User: The target is a VRR-NUC domain-containing protein from Rhodanobacter.

Target sequence: MDVATYRALVAGASGGGLASAVVPKPHRRGEPEYHEPVRFFPLVACLAEIHPSSAEELEDVWSTSSGGRRDRATAGKLKAAGQKRGVPDIEALIPIAGQHGLVIELKPIDSGRASKEQSARLVRLRRRGYRAELCHGGVAAGQVLCDYLRLPWPPDAVARVEAYLALQHLQRRLRRQANRRDSKCQTPISLRTASP

Starting nanobody, numbered sequentially along the chain: QVQLQESGGGLVQAGGSLRLSCAVSGSISSYSLYGWYRQAPGKQREFVASIFGPLPTDYRDSVKGRFTISRDNAKNTVYLQMNSLKPEDTAVYYCNALYLLSTSSGEVEEYWGQGTQVTVSS

The two are predicted to dock like this:
Amino acid sequence: MDVATYRALVAGASGGGLASAVVPKPHRRGEPEYHEPVRFFPLVACLAEIHPSSAEELEDVWSTSSGGRRDRATAGKLKAAGQKRGVPDIEALIPIAGQHGLVIELKPIDSGRASKEQSARLVRLRRRGYRAELCHGGVAAGQVLCDYLRLPWPPDAVARVEAYLALQHLQRRLRRQANRRDSKCQTPISLRTASP
Amino acid sequence: QVQLQESGGGLVQAGGSLRLSCAVSGSISSYSLYGWYRQAPGKQREFVASIFGPLPTDYRDSVKGRFTISRDNAKNTVYLQMNSLKPEDTAVYYCNALYLLSTSSGEVEEYWGQGTQVTVSS
Repeated sequence: MDVATYRALVAGASGGGLASAVVPKPHRRGEPEYHEPVRFFPLVACLAEIHPSSAEELEDVWSTSSGGRRDRATAGKLKAAGQKRGVPDIEALIPIAGQHGLVIELKPIDSGRASKEQSARLVRLRRRGYRAELCHGGVAAGQVLCDYLRLPWPPDAVARVEAYLALQHLQRRLRRQANRRDSKCQTPISLRTASP
Repeated sequence: QVQLQESGGGLVQAGGSLRLSCAVSGSISSYSLYGWYRQAPGKQREFVASIFGPLPTDYRDSVKGRFTISRDNAKNTVYLQMNSLKPEDTAVYYCNALYLLSTSSGEVEEYWGQGTQVTVSS
């Protein structure tokens, strides 16, 4: 967010006293970004806040891949180190009710089905006593995780993740002021003193 | 109404340490993001550190490993521990809070403290 945009938000669309401003939701453009796979681990963090007695178990939920784009040389080194195709994206090696753990193959909302290798791996892991699921988006994966751990799905879970991400996006804009062009912010923003 | 009150600034020699405090009073939202910013004379205000619920803390690159942001929920206070201070850290430090009032509307309130001077001498 540039300085002019920041000041407009702080001045408030309502003319508000305490710098009350309406920040456009980054998700209002018809894209439910909070459903994408990247939302899963922020959601797990929120679940640990909501279910503090399960926070230790929620720490044992992790990603199986390093993530990110790989060039050919990096991919070759990972294969030599034992990386395999079709490994589910998420693991929780937490035994519950006779199952040995939970694994999740995580796909974007708009992607196709699991590959034949991914599907075969899920079937094989189920046969070996794991709960193995294919989930589209981080919210579906979070719901499966809560079901597996026997945790109630919090009715505000999605809204909570959306709130955290929206505030992070706004703050990221504020941080870009530090690398800004020559347009001046001559004084600290006085809106911090908006007591009646 | 929310008020932010910084304290803990002062004069310190290079290599020294200071701990800034930001006392938060008033009606506090469950969805709040706190941050520290700083502004040296004639310079643009810049981000220093942030803390937000269960999400990882974040830092300006030039202060990583030297500064630590933390929160004491019982005292409603946000801290900035500043170690290995350098003359370029000299600035007025401001506490900032962003509060999300409604998840449905996306309405945000923003609060700033009055600032506290940090001066690092060589």

Reply: All structures and binding outcomes here are computed predictions, not assay measurements.

User: What would you expect from changing the binder's aspartate 58 to serine and glutamate 109 to aspartate?

Reply: Expect weaker binding, likely. Binder Asp58, in CDR2, forms a salt bridge with target Arg175, while Glu109, in CDR3, has no steady contact. The variant cannot be placed reliably. Losing the charge pair is a plausible cause, though neither substitution is tested alone. The start remains the running best.

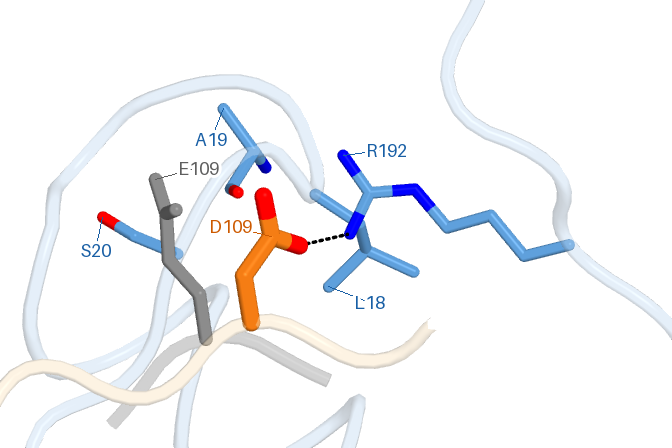
Glutamate 109 to aspartate, with the old side chain gray, the new one orange, and target Leu18, Ala19, Ser20 and Arg192 blue. Only one of the repeated predictions is pictured each time, with dashes for its possible hydrogen bonds; the description keeps to bonds found in a majority of the models.

User: Would glycine 35 to leucine with proline 54 to lysine count as affinity-maturing?

Reply: No, predicted affinity erodes. Binder Pro54, in CDR2, rests against target Ala45, Cys46, Glu49 and Tyr164, while Gly35, in CDR1, makes no stable contact. No dependable pose emerges afterward, so the contacts cannot say which substitution is responsible.

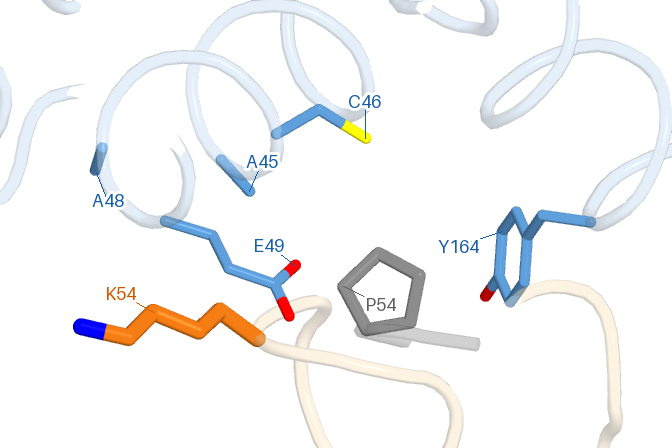
Proline 54 to lysine, with target Ala45, Cys46, Glu49 and Tyr164.

User: What is your verdict on glycine 106 to serine: a help, a hindrance, or neither?

Reply: Neither, by the prediction. Binder Gly106, in CDR3, only grazes target Val23, and serine finds no steady partner in the shifted pose. There seems to be little to lose, and the running best stays.

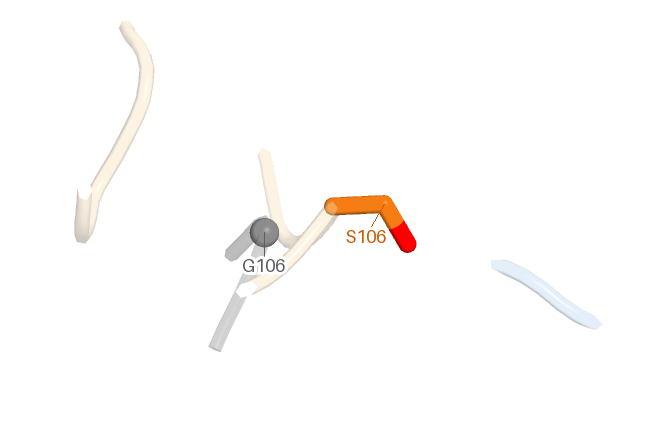
Glycine 106 to serine, with the old binder laid onto the new pose and no target residue close enough to draw.

User: Is binding better after leucine 33 to lysine and tyrosine 59 to leucine, or not?

Reply: It is predicted to be worse. Binder Leu33, in CDR1, lies against target Leu167 and Gln171, while Tyr59, in CDR2, has no regular contact. The variant has no convincing pose. A charge beside the target's leucine may be costly, but the second substitution could also contribute.

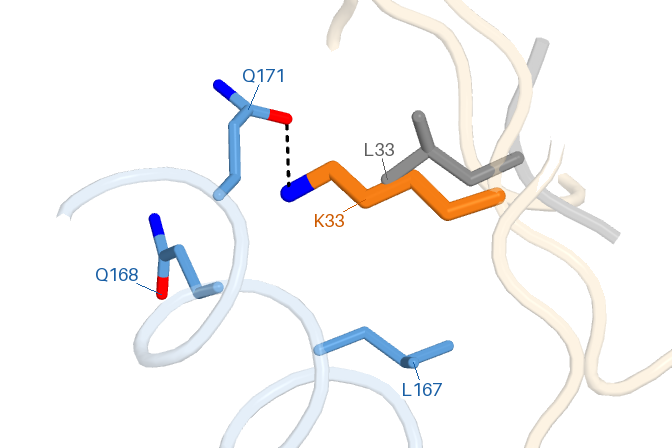
Leucine 33 to lysine, with target Leu167, Gln168 and Gln171.

User: Would serine 30 to arginine with proline 54 to arginine hurt the binder's grip?

Reply: No, the predicted grip improves greatly. In CDR1, where Ser30 has no steady contact, Arg30 forms a salt bridge with target Asp156 and a backbone hydrogen bond with target Arg160, despite their like charges. Binder Arg54 trades proline's contacts for packing against target Ala48 and Glu49, plus a backbone hydrogen bond to the latter. The pose shifts, and binder Asp58 gains a salt bridge with target Arg172.

Both arginines sit near acidic target residues, which may explain the gain, but their contributions cannot be separated. This becomes the running best.

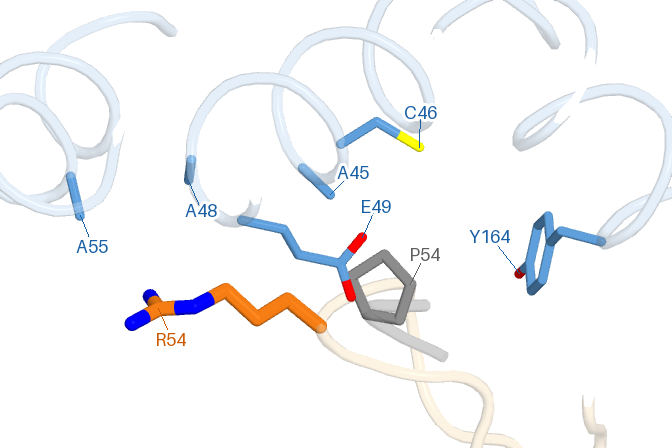
Proline 54 to arginine, with target Ala45, Ala48, Glu49 and Tyr164.

User: What would you expect from arginine 54 to lysine with leucine 100 to phenylalanine?

Reply: Expect weaker binding. Binder Lys54 still touches target Glu49 but loses the hydrogen bond and the contact with target Ala48. In CDR3, Phe100 meets target Ala163 and Leu167 just as leucine does. Binder Arg30 also loses its backbone bond. Positive charge alone may not suffice at 54, although the bulkier ring could share the blame.

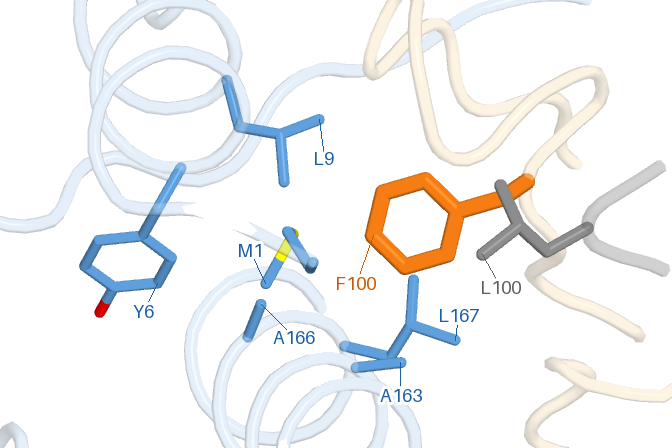
Leucine 100 to phenylalanine, with target Ala163, Ala166 and Leu167.

User: Would leucine 55 to arginine mature affinity?

Reply: No, predicted affinity stays about flat. Binder Leu55, in CDR2, touches target Pro42, Ala45, Cys46 and Tyr164, of which arginine keeps only Ala45. New contacts in the shifted pose, including binder Thr57 against target Tyr164, may compensate. The running best keeps leucine.

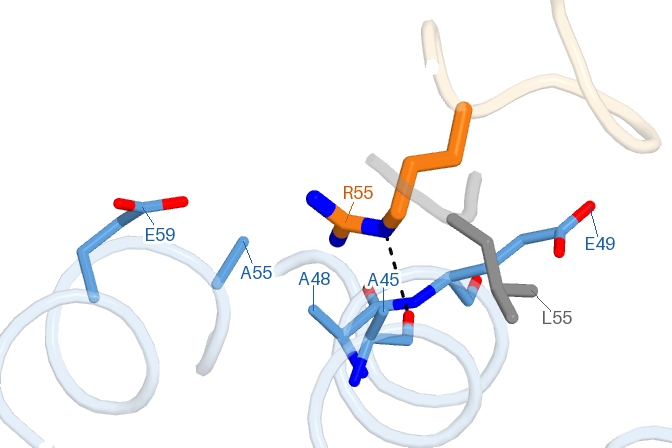
Leucine 55 to arginine, with the old binder overlaid on the new pose near target Ala45, Ala48 and Glu49.

User: Is serine 50 to aspartate with arginine 54 to glycine a help, a hindrance, or neither?

Reply: A hindrance, as modelled. In CDR2, Asp50 keeps serine's hydrogen bond to target Gln171 and adds a salt bridge with target Arg175. Binder Gly54, however, only brushes target Ala45, Ala48 and Glu49. Losing arginine's packing and hydrogen bond may outweigh the new charge pair.

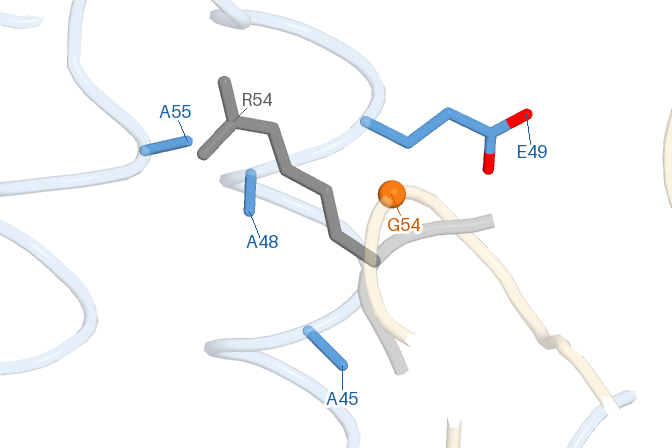
Arginine 54 to glycine, with target Ala45, Ala48 and Glu49.

User: Is binding better after glycine 106 to tyrosine and tyrosine 111 to leucine?

Reply: No, it is computed to be worse. Binder position 106 swaps a faint contact with target Tyr6 for one with target Glu162, and position 111, also in CDR3, loses its packing against target Ala194. As the pose moves, binder Asp58 loses its bridge to target Arg172. Either substitution could be responsible.

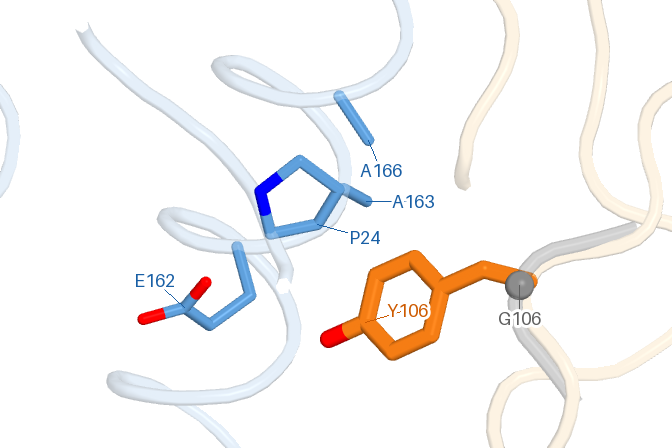
Glycine 106 to tyrosine, with the old binder overlaid on the new pose near target Pro24, Glu162 and Ala166.

User: Would leucine 100 to valine with serine 105 to isoleucine hurt the grip?

Reply: Yes, predicted binding weakens sharply. Binder Val100 still meets target Ala163 and Leu167, and CDR3 position 105 has no steady contact either way. The shifted pose costs binder Arg30 its backbone bond, Phe47 its contact with target Gln171, and Asp58 its bridge to target Arg172. The shorter valine might seat the loop differently, but the contacts do not fully explain so large a drop.

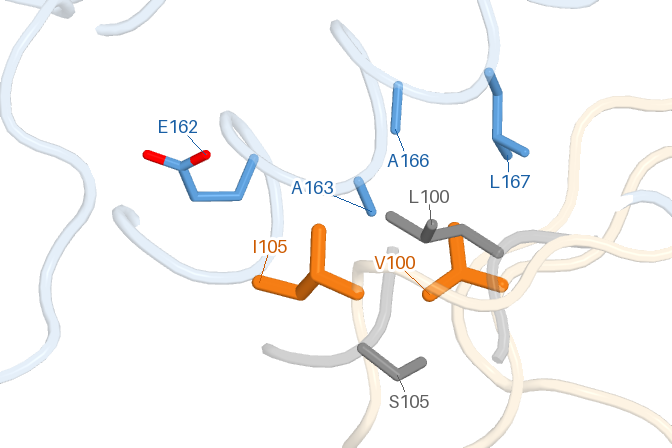
Leucine 100 to valine and serine 105 to isoleucine, with the old binder overlaid on the new pose near target Ala163 and Leu167.

User: What would you expect from leucine 98 to serine?

Reply: Expect much weaker binding. Binder Leu98, in CDR3, presses against target Gln171, and with serine no reliable pose is found. A small polar side chain probably leaves a gap against this target helix.

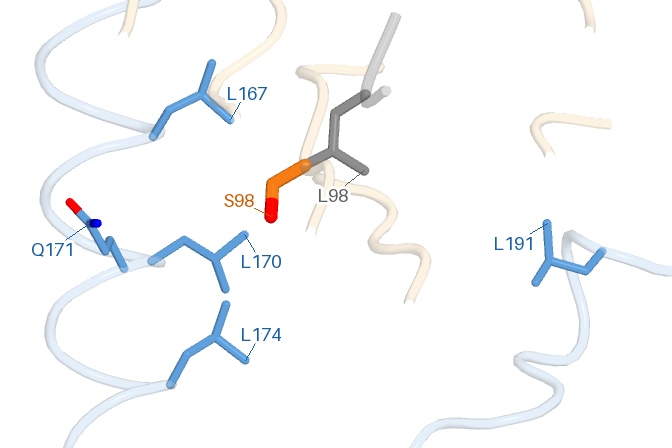
Leucine 98 to serine, with target Leu167, Leu170, Gln171 and Leu174.

User: Would tyrosine 31 to arginine with serine 105 to threonine be affinity-maturing?

Reply: No, modelled affinity falls. In CDR1, Arg31 keeps tyrosine's contacts with target Arg160 and Ala163 and adds target Ala159, while binder position 105 still lacks a partner. However, binder Arg30 loses its salt bridge and backbone bond. Crowding more positive charge beside target Arg160 may unsettle the loop, though this trial does not isolate that effect.

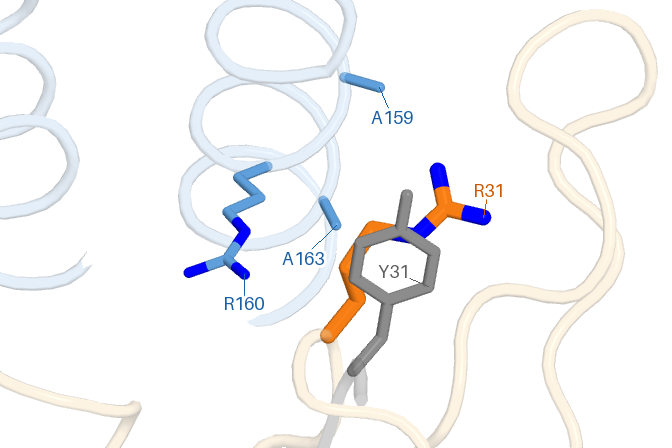
Tyrosine 31 to arginine, with target Ala159, Arg160 and Ala163.

User: What is your verdict on leucine 98 to asparagine?

Reply: A large hindrance to predicted binding. Leucine's packing against target Gln171 again gives way to an uncertain pose. Asparagine is close to leucine in size, which suggests that this position needs hydrophobic character and that bulk is not enough.

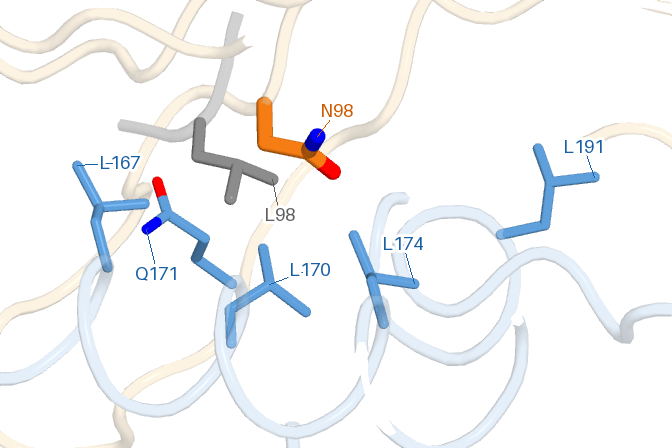
Leucine 98 to asparagine, with target Leu167, Leu170, Gln171 and Leu174.

User: Is binding better after proline 56 to leucine, or not?

Reply: Better, yes, in the prediction. Binder Pro56, in CDR2, makes a backbone hydrogen bond with target Tyr164, whereas leucine nestles against target Pro42, Ala45 and Tyr164. The pose adjusts, with binder Leu55 leaving target Pro42 and gaining target Ala48. Covering this largely nonpolar patch seems to outweigh losses elsewhere, including binder Arg30's backbone bond. The substitution joins the running best.

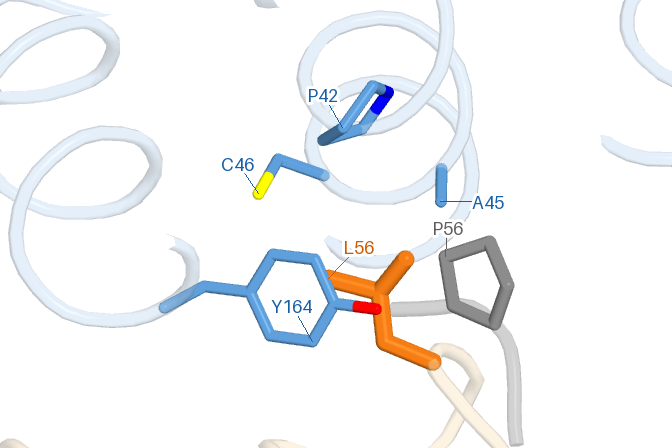
Proline 56 to leucine, with the old binder overlaid on the new pose near target Pro42, Ala45 and Tyr164.

User: Would tyrosine 31 to isoleucine hurt the grip?

Reply: Yes, it is predicted to weaken it greatly. Binder Tyr31 spans target Arg160 and Ala163, but isoleucine reaches only the alanine, and binder Phe52 loses its own contact with that residue. The long, flat ring probably covers the arginine in a way a short, branched chain cannot.

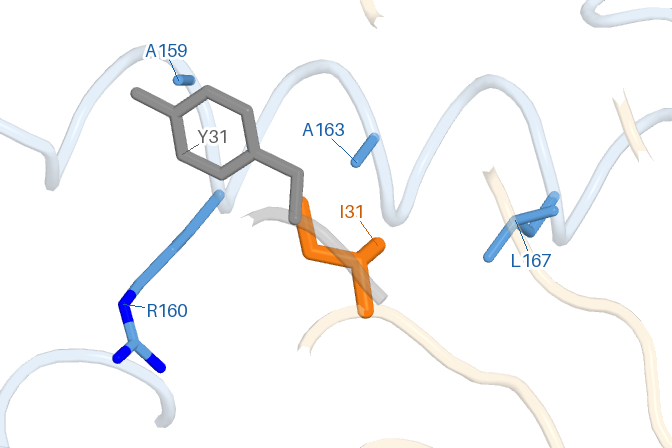
Tyrosine 31 to isoleucine, with target Ala159, Arg160 and Ala163.

User: What would you expect from leucine 33 to methionine?

Reply: Expect roughly unchanged binding. Binder Met33 keeps leucine's contacts with target Leu167 and Gln171 and extends to target Tyr164 and Gln168. Either hydrophobic side chain appears to serve, and the wider reach brings no clear gain. The running best keeps leucine.

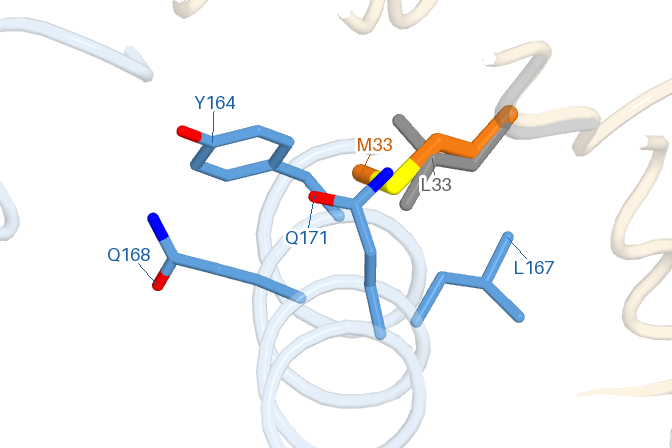
Leucine 33 to methionine, with the old binder overlaid on the new pose near target Tyr164, Leu167, Gln168 and Gln171.

User: Would threonine 103 to glutamate with tyrosine 111 to phenylalanine mature affinity?

Reply: No, computed affinity stays about level. In CDR3, position 103 trades packing against target Pro26 for a glancing contact with target Ala159, and position 111 loses a faint touch on target Leu18. These contacts seem to matter little, and neither substitution is kept.

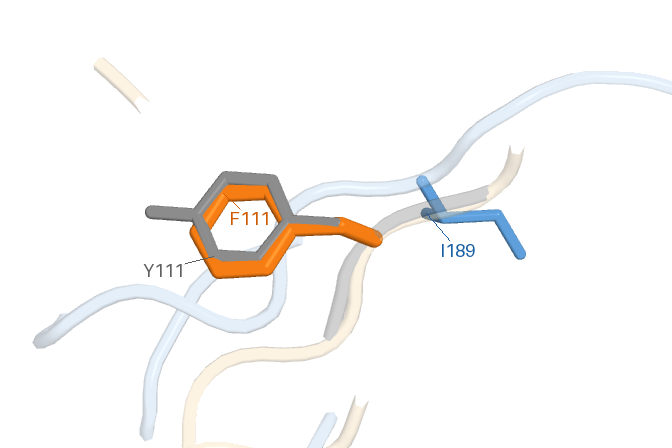
Tyrosine 111 to phenylalanine, with the old binder overlaid on the new pose near target Ile189.

User: Which design is best overall?

Reply: The one combining serine 30 to arginine, proline 54 to arginine and proline 56 to leucine. It is predicted to bind far better than the start, with moderate confidence in the modelled interface.

Its sequence: QVQLQESGGGLVQAGGSLRLSCAVSGSISRYSLYGWYRQAPGKQREFVASIFGRLLTDYRDSVKGRFTISRDNAKNTVYLQMNSLKPEDTAVYYCNALYLLSTSSGEVEEYWGQGTQVTVSS

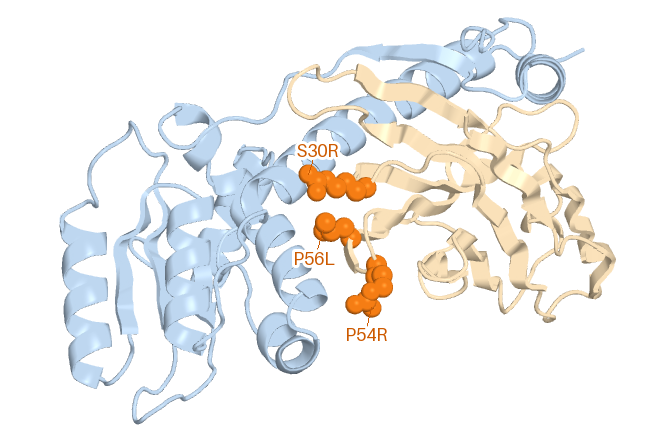
The whole final complex, with the target pale blue, the binder pale orange, and side chains that differ from the start as orange spheres.

User: What does this target want from a binder?

Reply: The predictions favor aromatic and hydrophobic side chains along the target's helical stretch from Arg160 to Arg175. The clearest cases are binder Tyr31 and Leu98, where single substitutions cost a great deal. Binder Phe52, Leu100, Val108 and either leucine or methionine at 33 gather around target Leu167. Binder Ser50 supplies a hydrogen bond to target Gln171, and binder Asp58 a salt bridge to target Arg175.

They also favor leucine at binder position 56, against target Pro42, Ala45 and Tyr164, and arginines at binder positions 30 and 54. The arginines are supported only as a pair, although in the final model it is Arg54 that holds a salt bridge, with target Glu49.

The predictions argue against polar residues at binder position 98 and isoleucine at 31. Less firmly, because the evidence comes from paired substitutions, they discourage positive charge at 31 or 33, removing the acid at 58, and replacing Arg54 or Leu100.